# Substitutions in a minibinder against a Bacteroidales transcriptional repressor

The target is a transcriptional repressor from Bacteroidales, possibly a single domain of the full protein. Its site combines a helical surface, polar at one end and nonpolar at the other, with neighbouring strands and loops. The binder is a helical miniprotein of 92 residues.

Target sequence: MSSPQPHTWEDAEAFKKALKDKGLKATRQRVAVHEIMMELGHASADQVRDAIIERGSAKVTTASVYNILAQMAFLGIYSHRFSIGGKMYFDVDPTCHLHLYEPLTGQYFDLQDEELMEYIETRCKRRRFKGYKVDAVDIQIICHQSQPKKK

Starting binder sequence: SEGFERYLAGGGKKLSPEEVDQFIKEMKEDLESLERYSKYVTEQEHQDARNLLQTIKEMAEKYEKMDGLEKQLLYATMGELYKLLQEMLRKQ

Co-folded model of the target and the binder:
């Protein structure tokens, strides 16, 4: 190891093994959450709940979905993200820290640029920030969809 | 530092061990109130409330062993879970 894993889990068995290694059961609700997180990549609890309800893969509430997402982030199986408005989003890939964020839709997109991320991490983790220790670097590029204009 | 504090503005602040204990005590009292009025809530709501409280308790037990960003994220997450619990218990 030593290099980050891809932003997607290999399969459902890898996720179930991660749960077992953390002392958790692979309940229907947890599996349903993971299936949606693999499809969305980045999502709020409301988005995951709505997708599970639409698919009918498990009976869930906002509370149960948020609890599962919070547990997965706490255990390092997923990670946290914060939007500009302070709303918490979750990322299925705990290793990817470079994204585009579109505030109007609430959507995140992975930005795959290993050279850029290595540069940023090296500069930030080794740079002295007066009186601070860098724990992590998490980068969002804030964007909106371009609209063609008639001229 | 301003960016970090703003990032946690939704209720983030450092908690002493005593504040964590008080926070847990308040949540247990809220849950007990819900159980007294269980006829007015569904079984799923009961289970969700118990699960939320258990998760918050586990996070609180590890809170003092953490530092830096992990500790701040844990606090913010506990705050969000507690807001959900309070919304479930707002019956009067």
């Amino acid at each position: 190891m030593s290099s980050p894993q891809p932003h997607t889990w290999e399969d459902a068995e890898a996720f179930k093994k991660a749960l077992k290694d953390k002392g958790l059961k692979a309940t229907r609700q947890r599996v349903a959450v993971h299936e949606i997180m693999m499809e969305l990549g980045h999502a709020s609890a409301d988005q995951v709940r709505d997708a599970i309800i639409e698919r009918g893969s498990a009976k869930v509430t906002t509370a149960s979905v948020y609890n599962i997402l919070a547990q997965m982030a706490f255990l390092g199986i997923y990670s946290h993200r914060f939007s500009i408005g302070g709303k918490m989003y979750f990322d299925v890939d705990p290793t990817c820290h470079l994204h585009l964020y579109e505030p109007l839709t609430g959507q995140y997109f992975d930005l795959q640029d290993e050279e850029l991320m290595e540069y940023i991490e090296t500069r930030c983790k080794r740079r002295r920030f007066k009186g601070y220790k860098v724990d992590a670097v998490d980068i969002q590029i804030i964007c909106h969809q371009s609209q063609p204009k008639k001229k | 530092s301003e960016g970090f504090e703003r990032y946690l503005a939704g209720g983030g602040k450092k908690l002493s061990p005593e504040e964590v204990d008080q926070f847990i005590k308040e949540m247990k009292e809220d849950l007990e109130s819900l159980e007294r009025y269980s006829k007015y809530v569904t079984e799923q709501e009961h289970q969700d409330a118990r699960n939320l409280l258990q998760t918050i308790k586990e996070m609180a037990e590890k809170y003092e062993k953490m530092d830096g960003l992990e500790k701040q994220l844990l606090y913010a997450t506990m705050g969000e879970l507690y807001k959900l619990l309070q919304e479930m218990l707002r019956k009067q």

At the outset, binder helix 3 follows the target from T61 past N67 and Q71 to F74. Binder helix 4 meets target Y66, A70 and F74, the strand residues H80 and F82, and the loop residue D135, while helix 1 also reaches target F82.

All structures and binding effects described here are predicted by computation, not measured. Each round makes substitutions in the parent sequence, meaning the best binder design so far.

## Round 1: Q44H/L81N

Q44H/L81N ranks far worse than the starting sequence. Binder Q44 only grazes target Q29 and T61, whereas L81 rests against target Y66 and A70. The variant cannot be placed on the target with confidence. A polar amide probably suits that nonpolar patch less well than leucine, although the histidine may contribute.

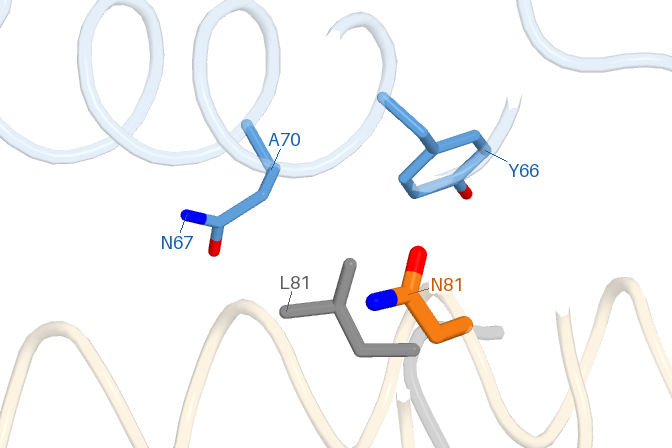
Binder L81N beside target Y66, N67 and A70, with the old side chain gray, the new one orange and target residues blue. In every panel, a dashed line is a polar contact in that particular model; only those that persist from model to model count as bonds in the text.

## Round 2: T55K/L81Q

T55K/L81Q is a much poorer predicted binder than the parent sequence. Binder T55 hydrogen-bonds to target N67 and Q71, a short-range arrangement that a long lysine is unlikely to reproduce. Glutamine at binder position 81 again puts an amide where leucine covers target Y66 and A70. No reliable complex emerges, and either change could be responsible.

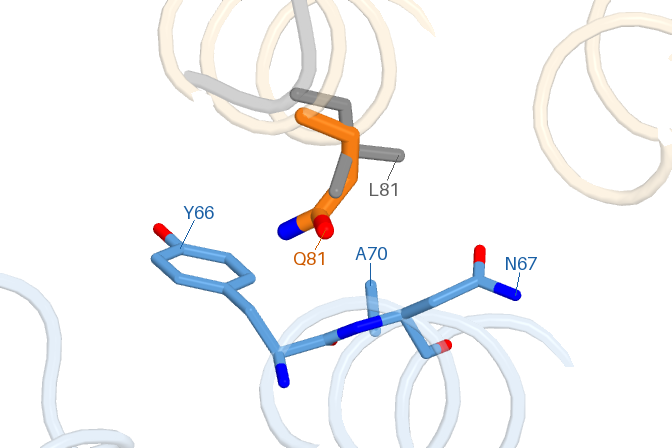
Binder L81Q, overlaid on the parent complex, with target Y66, N67 and A70.

## Round 3: N51L/K62M

N51L/K62M is predicted to be severely damaging. Binder N51 brushes target N67, and binder K62 lies against target F74. Methionine might be expected to suit that ring, so the parent's contacts do not readily explain the result, and the variant's own placement is uncertain.

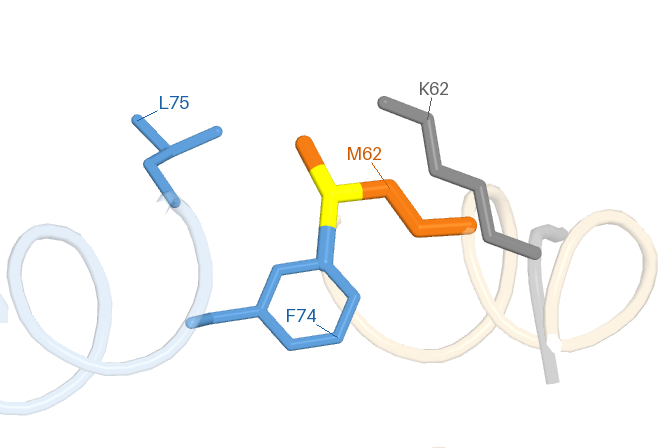
Binder K62M near target F74 and L75.

## Round 4: Y7F/L69P

Y7F/L69P is predicted to be tolerated, ranking about level with the parent sequence, and is not adopted. Binder Y7 touches target F82 and hydrogen-bonds to its backbone; phenylalanine, lacking the hydroxyl, keeps no persistent contact. Binder P69 still touches target D135 but loses the backbone hydrogen bond made by L69, as fits a residue without an amide hydrogen. Neither bond appears essential.

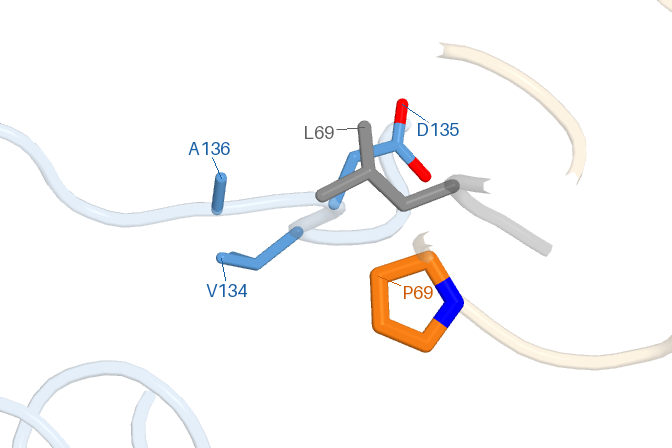
Binder L69P alongside target V134, D135 and A136.

## Round 5: N51Y/M66A

With N51Y/M66A the design ranks far worse. Tyrosine adds a bulky ring where binder N51 only just reaches target N67, and alanine removes most of the loop side chain that leans on target F74. Crowding or lost packing may be involved, but there is no dependable model of the complex to tell them apart.

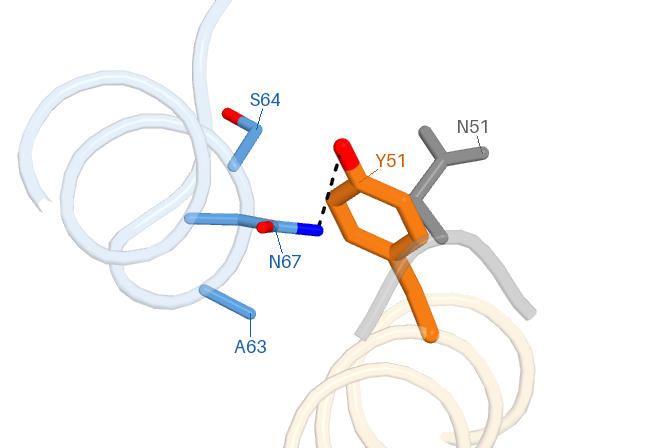
Binder N51Y with target A63, S64 and N67.

## Round 6: L52K/L84M

L52K/L84M is a poorer predicted binder. In the parent sequence, L52 sits against target N67 and L84 against target Y66; the variant has no well-defined binding mode. Methionine preserves nonpolar character, so the charge introduced at binder position 52 is the likelier cause, though it is not tested alone.

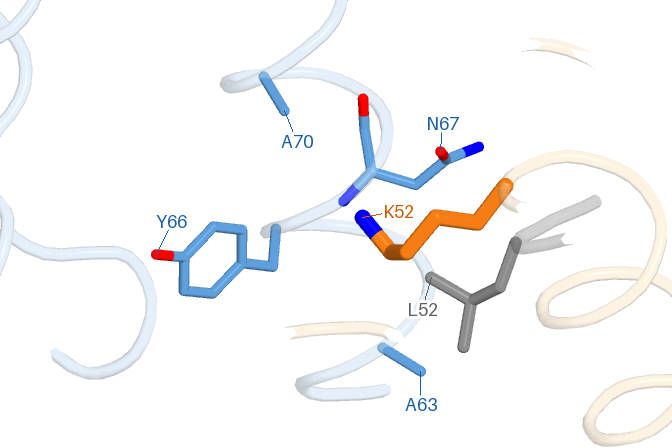
Binder L52K, overlaid on the parent complex, with target A63, Y66, N67 and A70.

## Round 7: Y7S/M66R

Y7S/M66R ranks about the same as the parent sequence, which is retained. Serine gives up the contacts of binder Y7 with target F82, and arginine gives up that of binder M66 with target F74. Packing is also lost between binder D48 and target A63, and between binder T77 and target A70. These contacts seem dispensable in this setting.

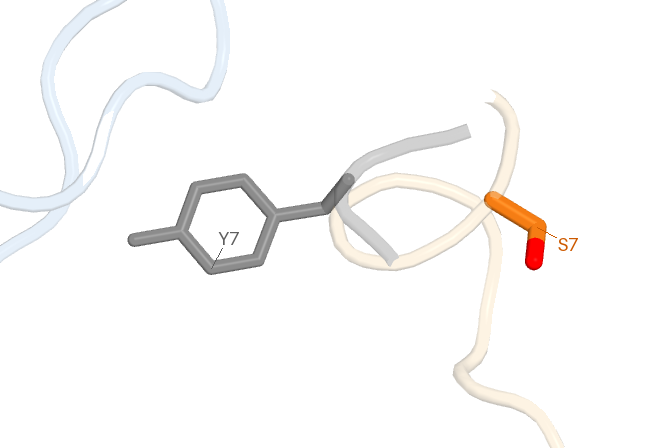
Binder Y7S, with the parent overlaid on the new complex and no target residue near enough to draw.

## Round 8: D48L/L74Y

The pair D48L/L74Y is predicted to be highly damaging. Binder D48 hydrogen-bonds to target T61 and touches A63, and a leucine side chain cannot make that bond. Binder L74 nestles against target F74, where tyrosine may be too large. Both explanations remain open, since the variant finds no convincing position on the target.

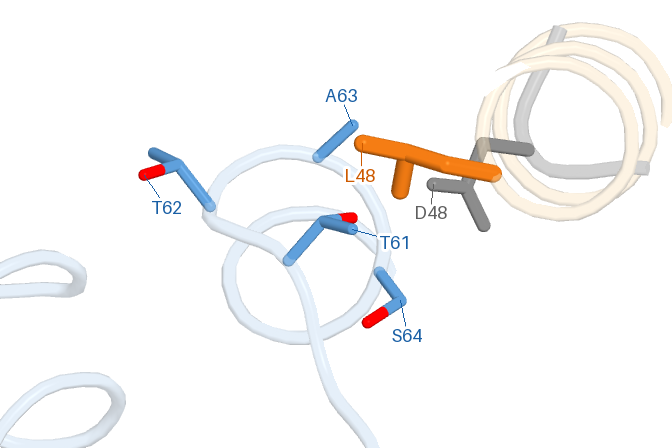
Binder D48L, overlaid on the parent complex, with target T61, T62, A63 and S64.

## Round 9: Y7F/M66F

Y7F/M66F is a better predicted binder and becomes the parent sequence. Binder F7 again loses the tyrosine's contacts with target F82. In the binder loop, F66 takes over the methionine's contact with target F74, exchanging a flexible chain for a rigid ring that can pair with another aromatic surface. Because Y7F brings no gain alongside L69P in round 4, M66F is the more plausible source of the improvement, although neither substitution is isolated.

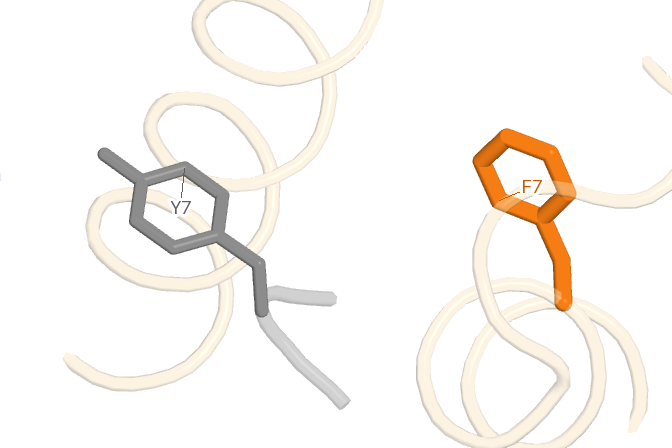
Binder Y7F, with the earlier binder overlaid on the new complex and no target residue near enough to draw.

## Round 10: N51L/E80D

Against the new parent sequence, N51L/E80D ranks far worse. Binder E80 lies along target Y66, and aspartate, shorter by a methylene, offers the ring less surface while drawing the charge inward. The variant's contacts cannot be assigned reliably. N51L, beside target N67, also features in the setback of round 3, so E80D cannot take the blame alone.

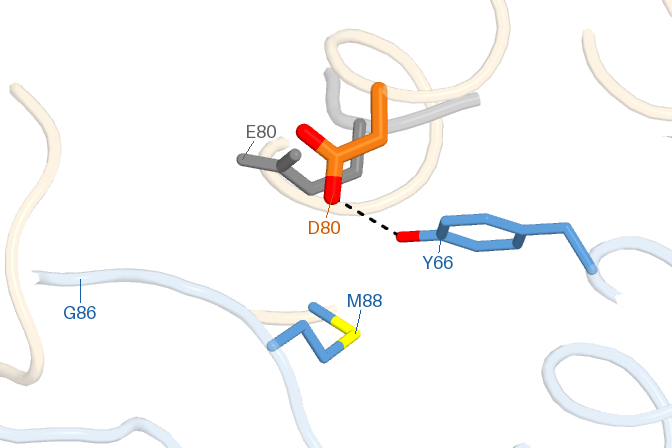
Binder E80D with target Y66, G86 and M88.

## Round 11: K62W/L73S

K62W/L73S yields a far poorer predicted binder. Binder L73 covers the target strand residues H80 and F82, and a small, polar serine would probably leave those rings exposed. Tryptophan meanwhile replaces the slender binder K62 at target F74 and may not fit. No trustworthy complex is obtained.

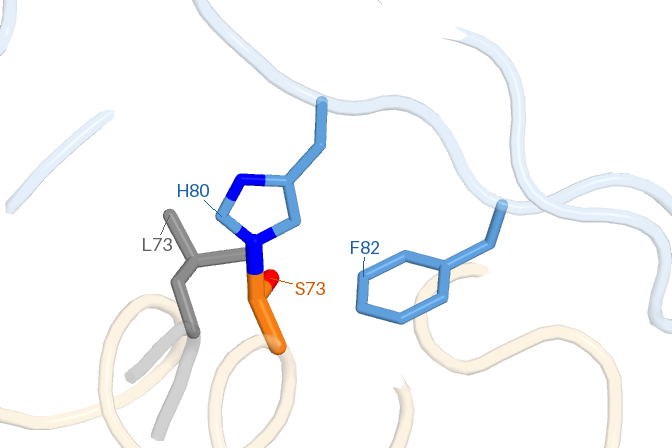
Binder L73S next to target H80 and F82.

## Round 12: N51L/L73Q

N51L/L73Q is predicted to be strongly damaging. Glutamine is closer to leucine in size than serine is, yet the binder again lacks a settled position. This is consistent with target H80 and F82 preferring a nonpolar partner, but the recurring N51L near target N67 confounds the comparison.

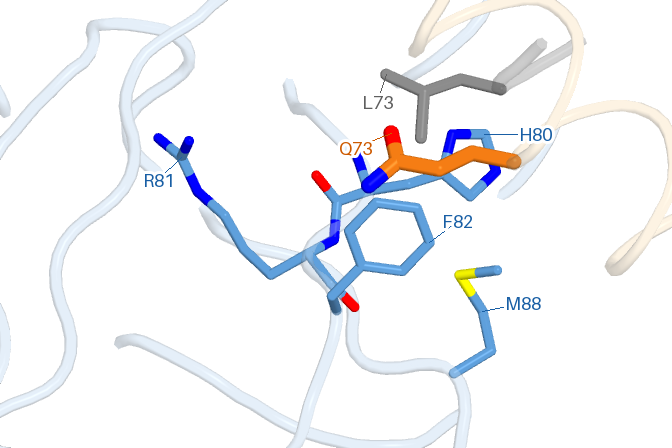
Binder L73Q with target H80, R81, F82 and M88.

## Round 13: Q72N/L84K

The Q72N/L84K variant ranks much worse. Binder Q72 has no lasting target contact in the parent sequence, while L84 touches target Y66. A long, positively charged side chain may be unwelcome there. With the bound arrangement uncertain, an effect of shortening Q72 cannot be excluded.

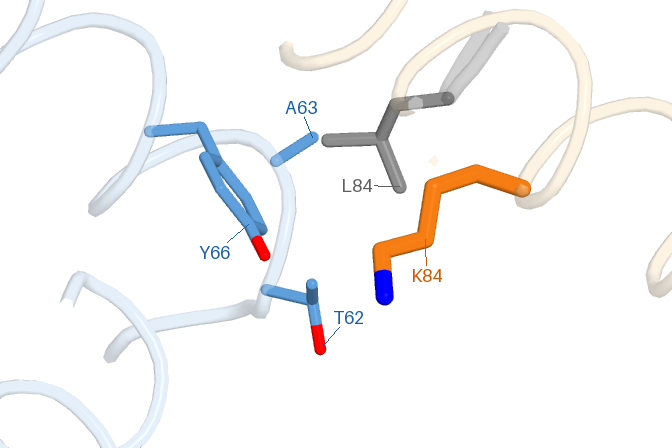
Binder L84K near target T62, A63 and Y66.

## Round 14: D48S/E58D

D48S/E58D is a much poorer predicted binder. Serine removes the carboxylate of binder D48 and may be too short to preserve its hydrogen bond to target T61. Binder E58 merely skims target Q71 and F74, and aspartate keeps its charge. No secure placement is found, but together with round 8 the result suggests that D48 matters.

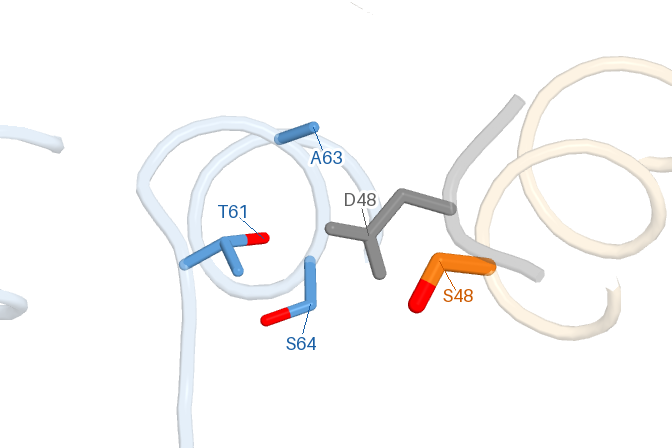
Binder D48S beside target T61, A63 and S64.

## Round 15: N51T/L73D

Introducing N51T/L73D is predicted to be severely damaging. Aspartate puts a charge where binder L73 meets target H80 and F82, and shielding a carboxylate from water is generally costly. Threonine, near target N67, adds a branched side chain that helices tend to disfavor. Either could explain why the variant cannot be positioned reliably.

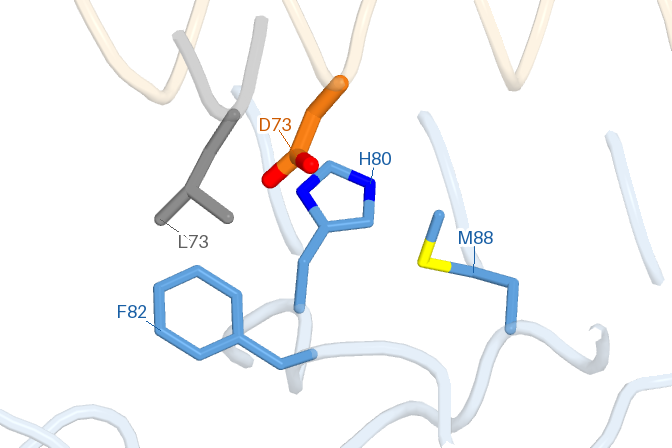
Binder L73D with target H80, F82 and M88.

## Round 16: L69K/L84S

L69K/L84S ranks far better, and both substitutions join Y7F/M66F in the parent sequence. Binder L69 touches target D135 and bonds to it through its backbone. K69 instead lies against target H80, with hydrogen bonding that involves the backbone of each residue. Binder S84 gives up the leucine's contact with target Y66 and only grazes A63.

The binder also shifts on the target. Its T55 gains hydrogen bonding to target Q71, and its L73 leaves target F82 for A70 and A73, small nonpolar residues well suited to a leucine. Binder L74 and T77 lose their packing with target F74 and A70, respectively. The gain may reflect this reseating as much as any single contact.

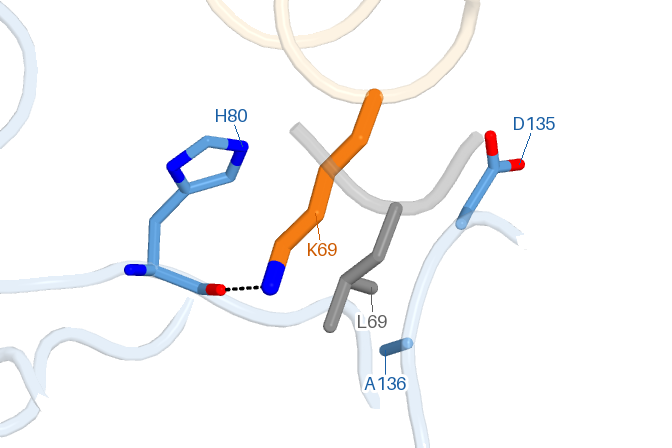
Binder L69K, with the earlier binder overlaid on the new complex, near target H80, D135 and A136.

## Round 17: L15P/K69L

L15P/K69L is a far poorer predicted binder than the parent sequence. Binder position 15, in a loop, makes no consistent target contact as leucine or proline. The restored L69 abandons target H80 and returns to D135, and the binder shifts again. Its L73, L74 and L81 pick up target F82, F74 and Y66, respectively, while T55 loses hydrogen bonding and packing with target Q71, and L73 leaves target A70.

Since binder S84 is still present, this reversal points to K69 as the main contributor in round 16, with the caveat that proline could disturb the binder itself.

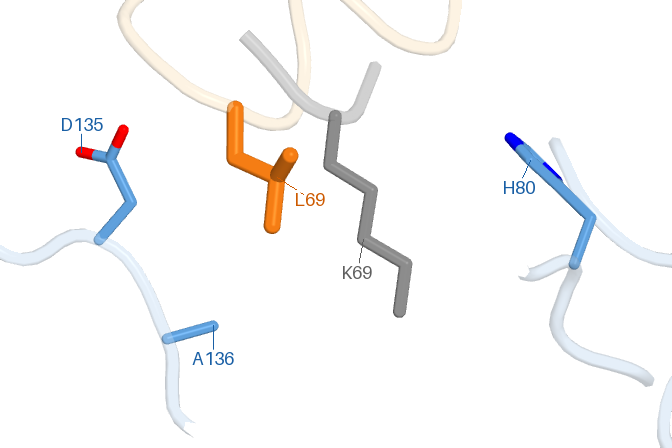
Binder K69L with target H80, D135 and A136.

## Round 18: D48W/E80Y

D48W/E80Y is predicted to be highly damaging. Both substitutions trade a carboxylate for a large aromatic group. Tryptophan is unlikely to reproduce the bond from binder D48 to target T61, and tyrosine may not fit where binder E80 meets target Y66. The variant gives no credible complex, so their shares are unknown.

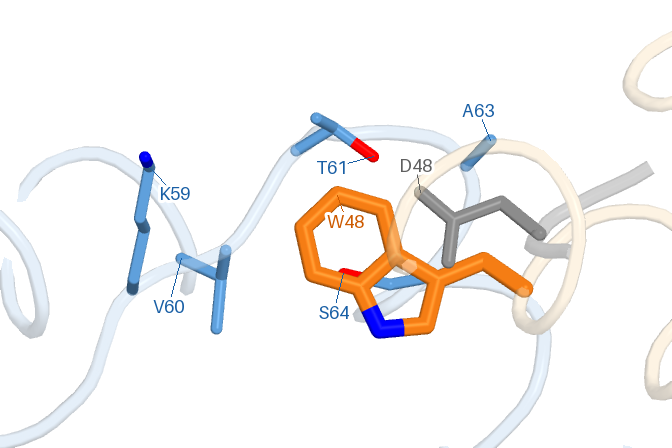
Binder D48W among target K59, V60, T61, A63 and S64.

## The resulting design

The best design carries Y7F/M66F/L69K/L84S. It ranks far better than the starting sequence, and its interface is predicted with confidence.

Final binder sequence: SEGFERFLAGGGKKLSPEEVDQFIKEMKEDLESLERYSKYVTEQEHQDARNLLQTIKEMAEKYEKFDGKEKQLLYATMGELYKSLQEMLRKQ

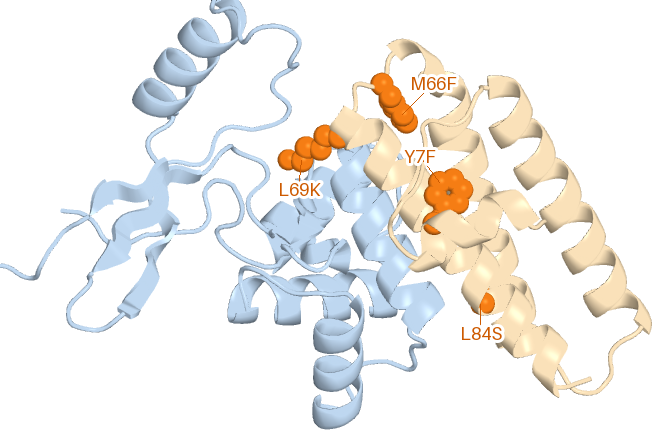
The whole final complex, with the target pale blue, the binder pale orange and side chains that differ from the start as orange spheres.

## What this target wants from a binder

Along binder helix 3, the predictions favor side chains that match the target's passage from polar to nonpolar. Binder D48 supplies a short carboxylate for target T61, L52 a nonpolar surface against target N67, and T55 a compact hydrogen-bonding group for target N67 and Q71. Further along, binder M59, K62 and the loop residue F66 gather around target F74, with an aromatic ring apparently preferred at binder position 66.

On helix 4, they favor K69 engaging target H80 and a nonpolar L73 against target A70, A73, F74 and H80. In the final model, binder Q72 and A76 cover target F82, while T77 hydrogen-bonds to target Y66 and E80 lies against the same ring. The original contacts of binder Y7 appear expendable, as does that of L84 when serine replaces it alongside K69.

The predictions disfavor variants that replace binder D48, N51, K62 or E80, put polar residues at binder positions 73 or 81, or introduce lysine at 52, 55 or 84. Every substitution is tested with a partner, so these warnings are firmest where different pairs agree, as at binder positions 48, 51 and 73, even though the light contact of N51 does not explain its apparent sensitivity.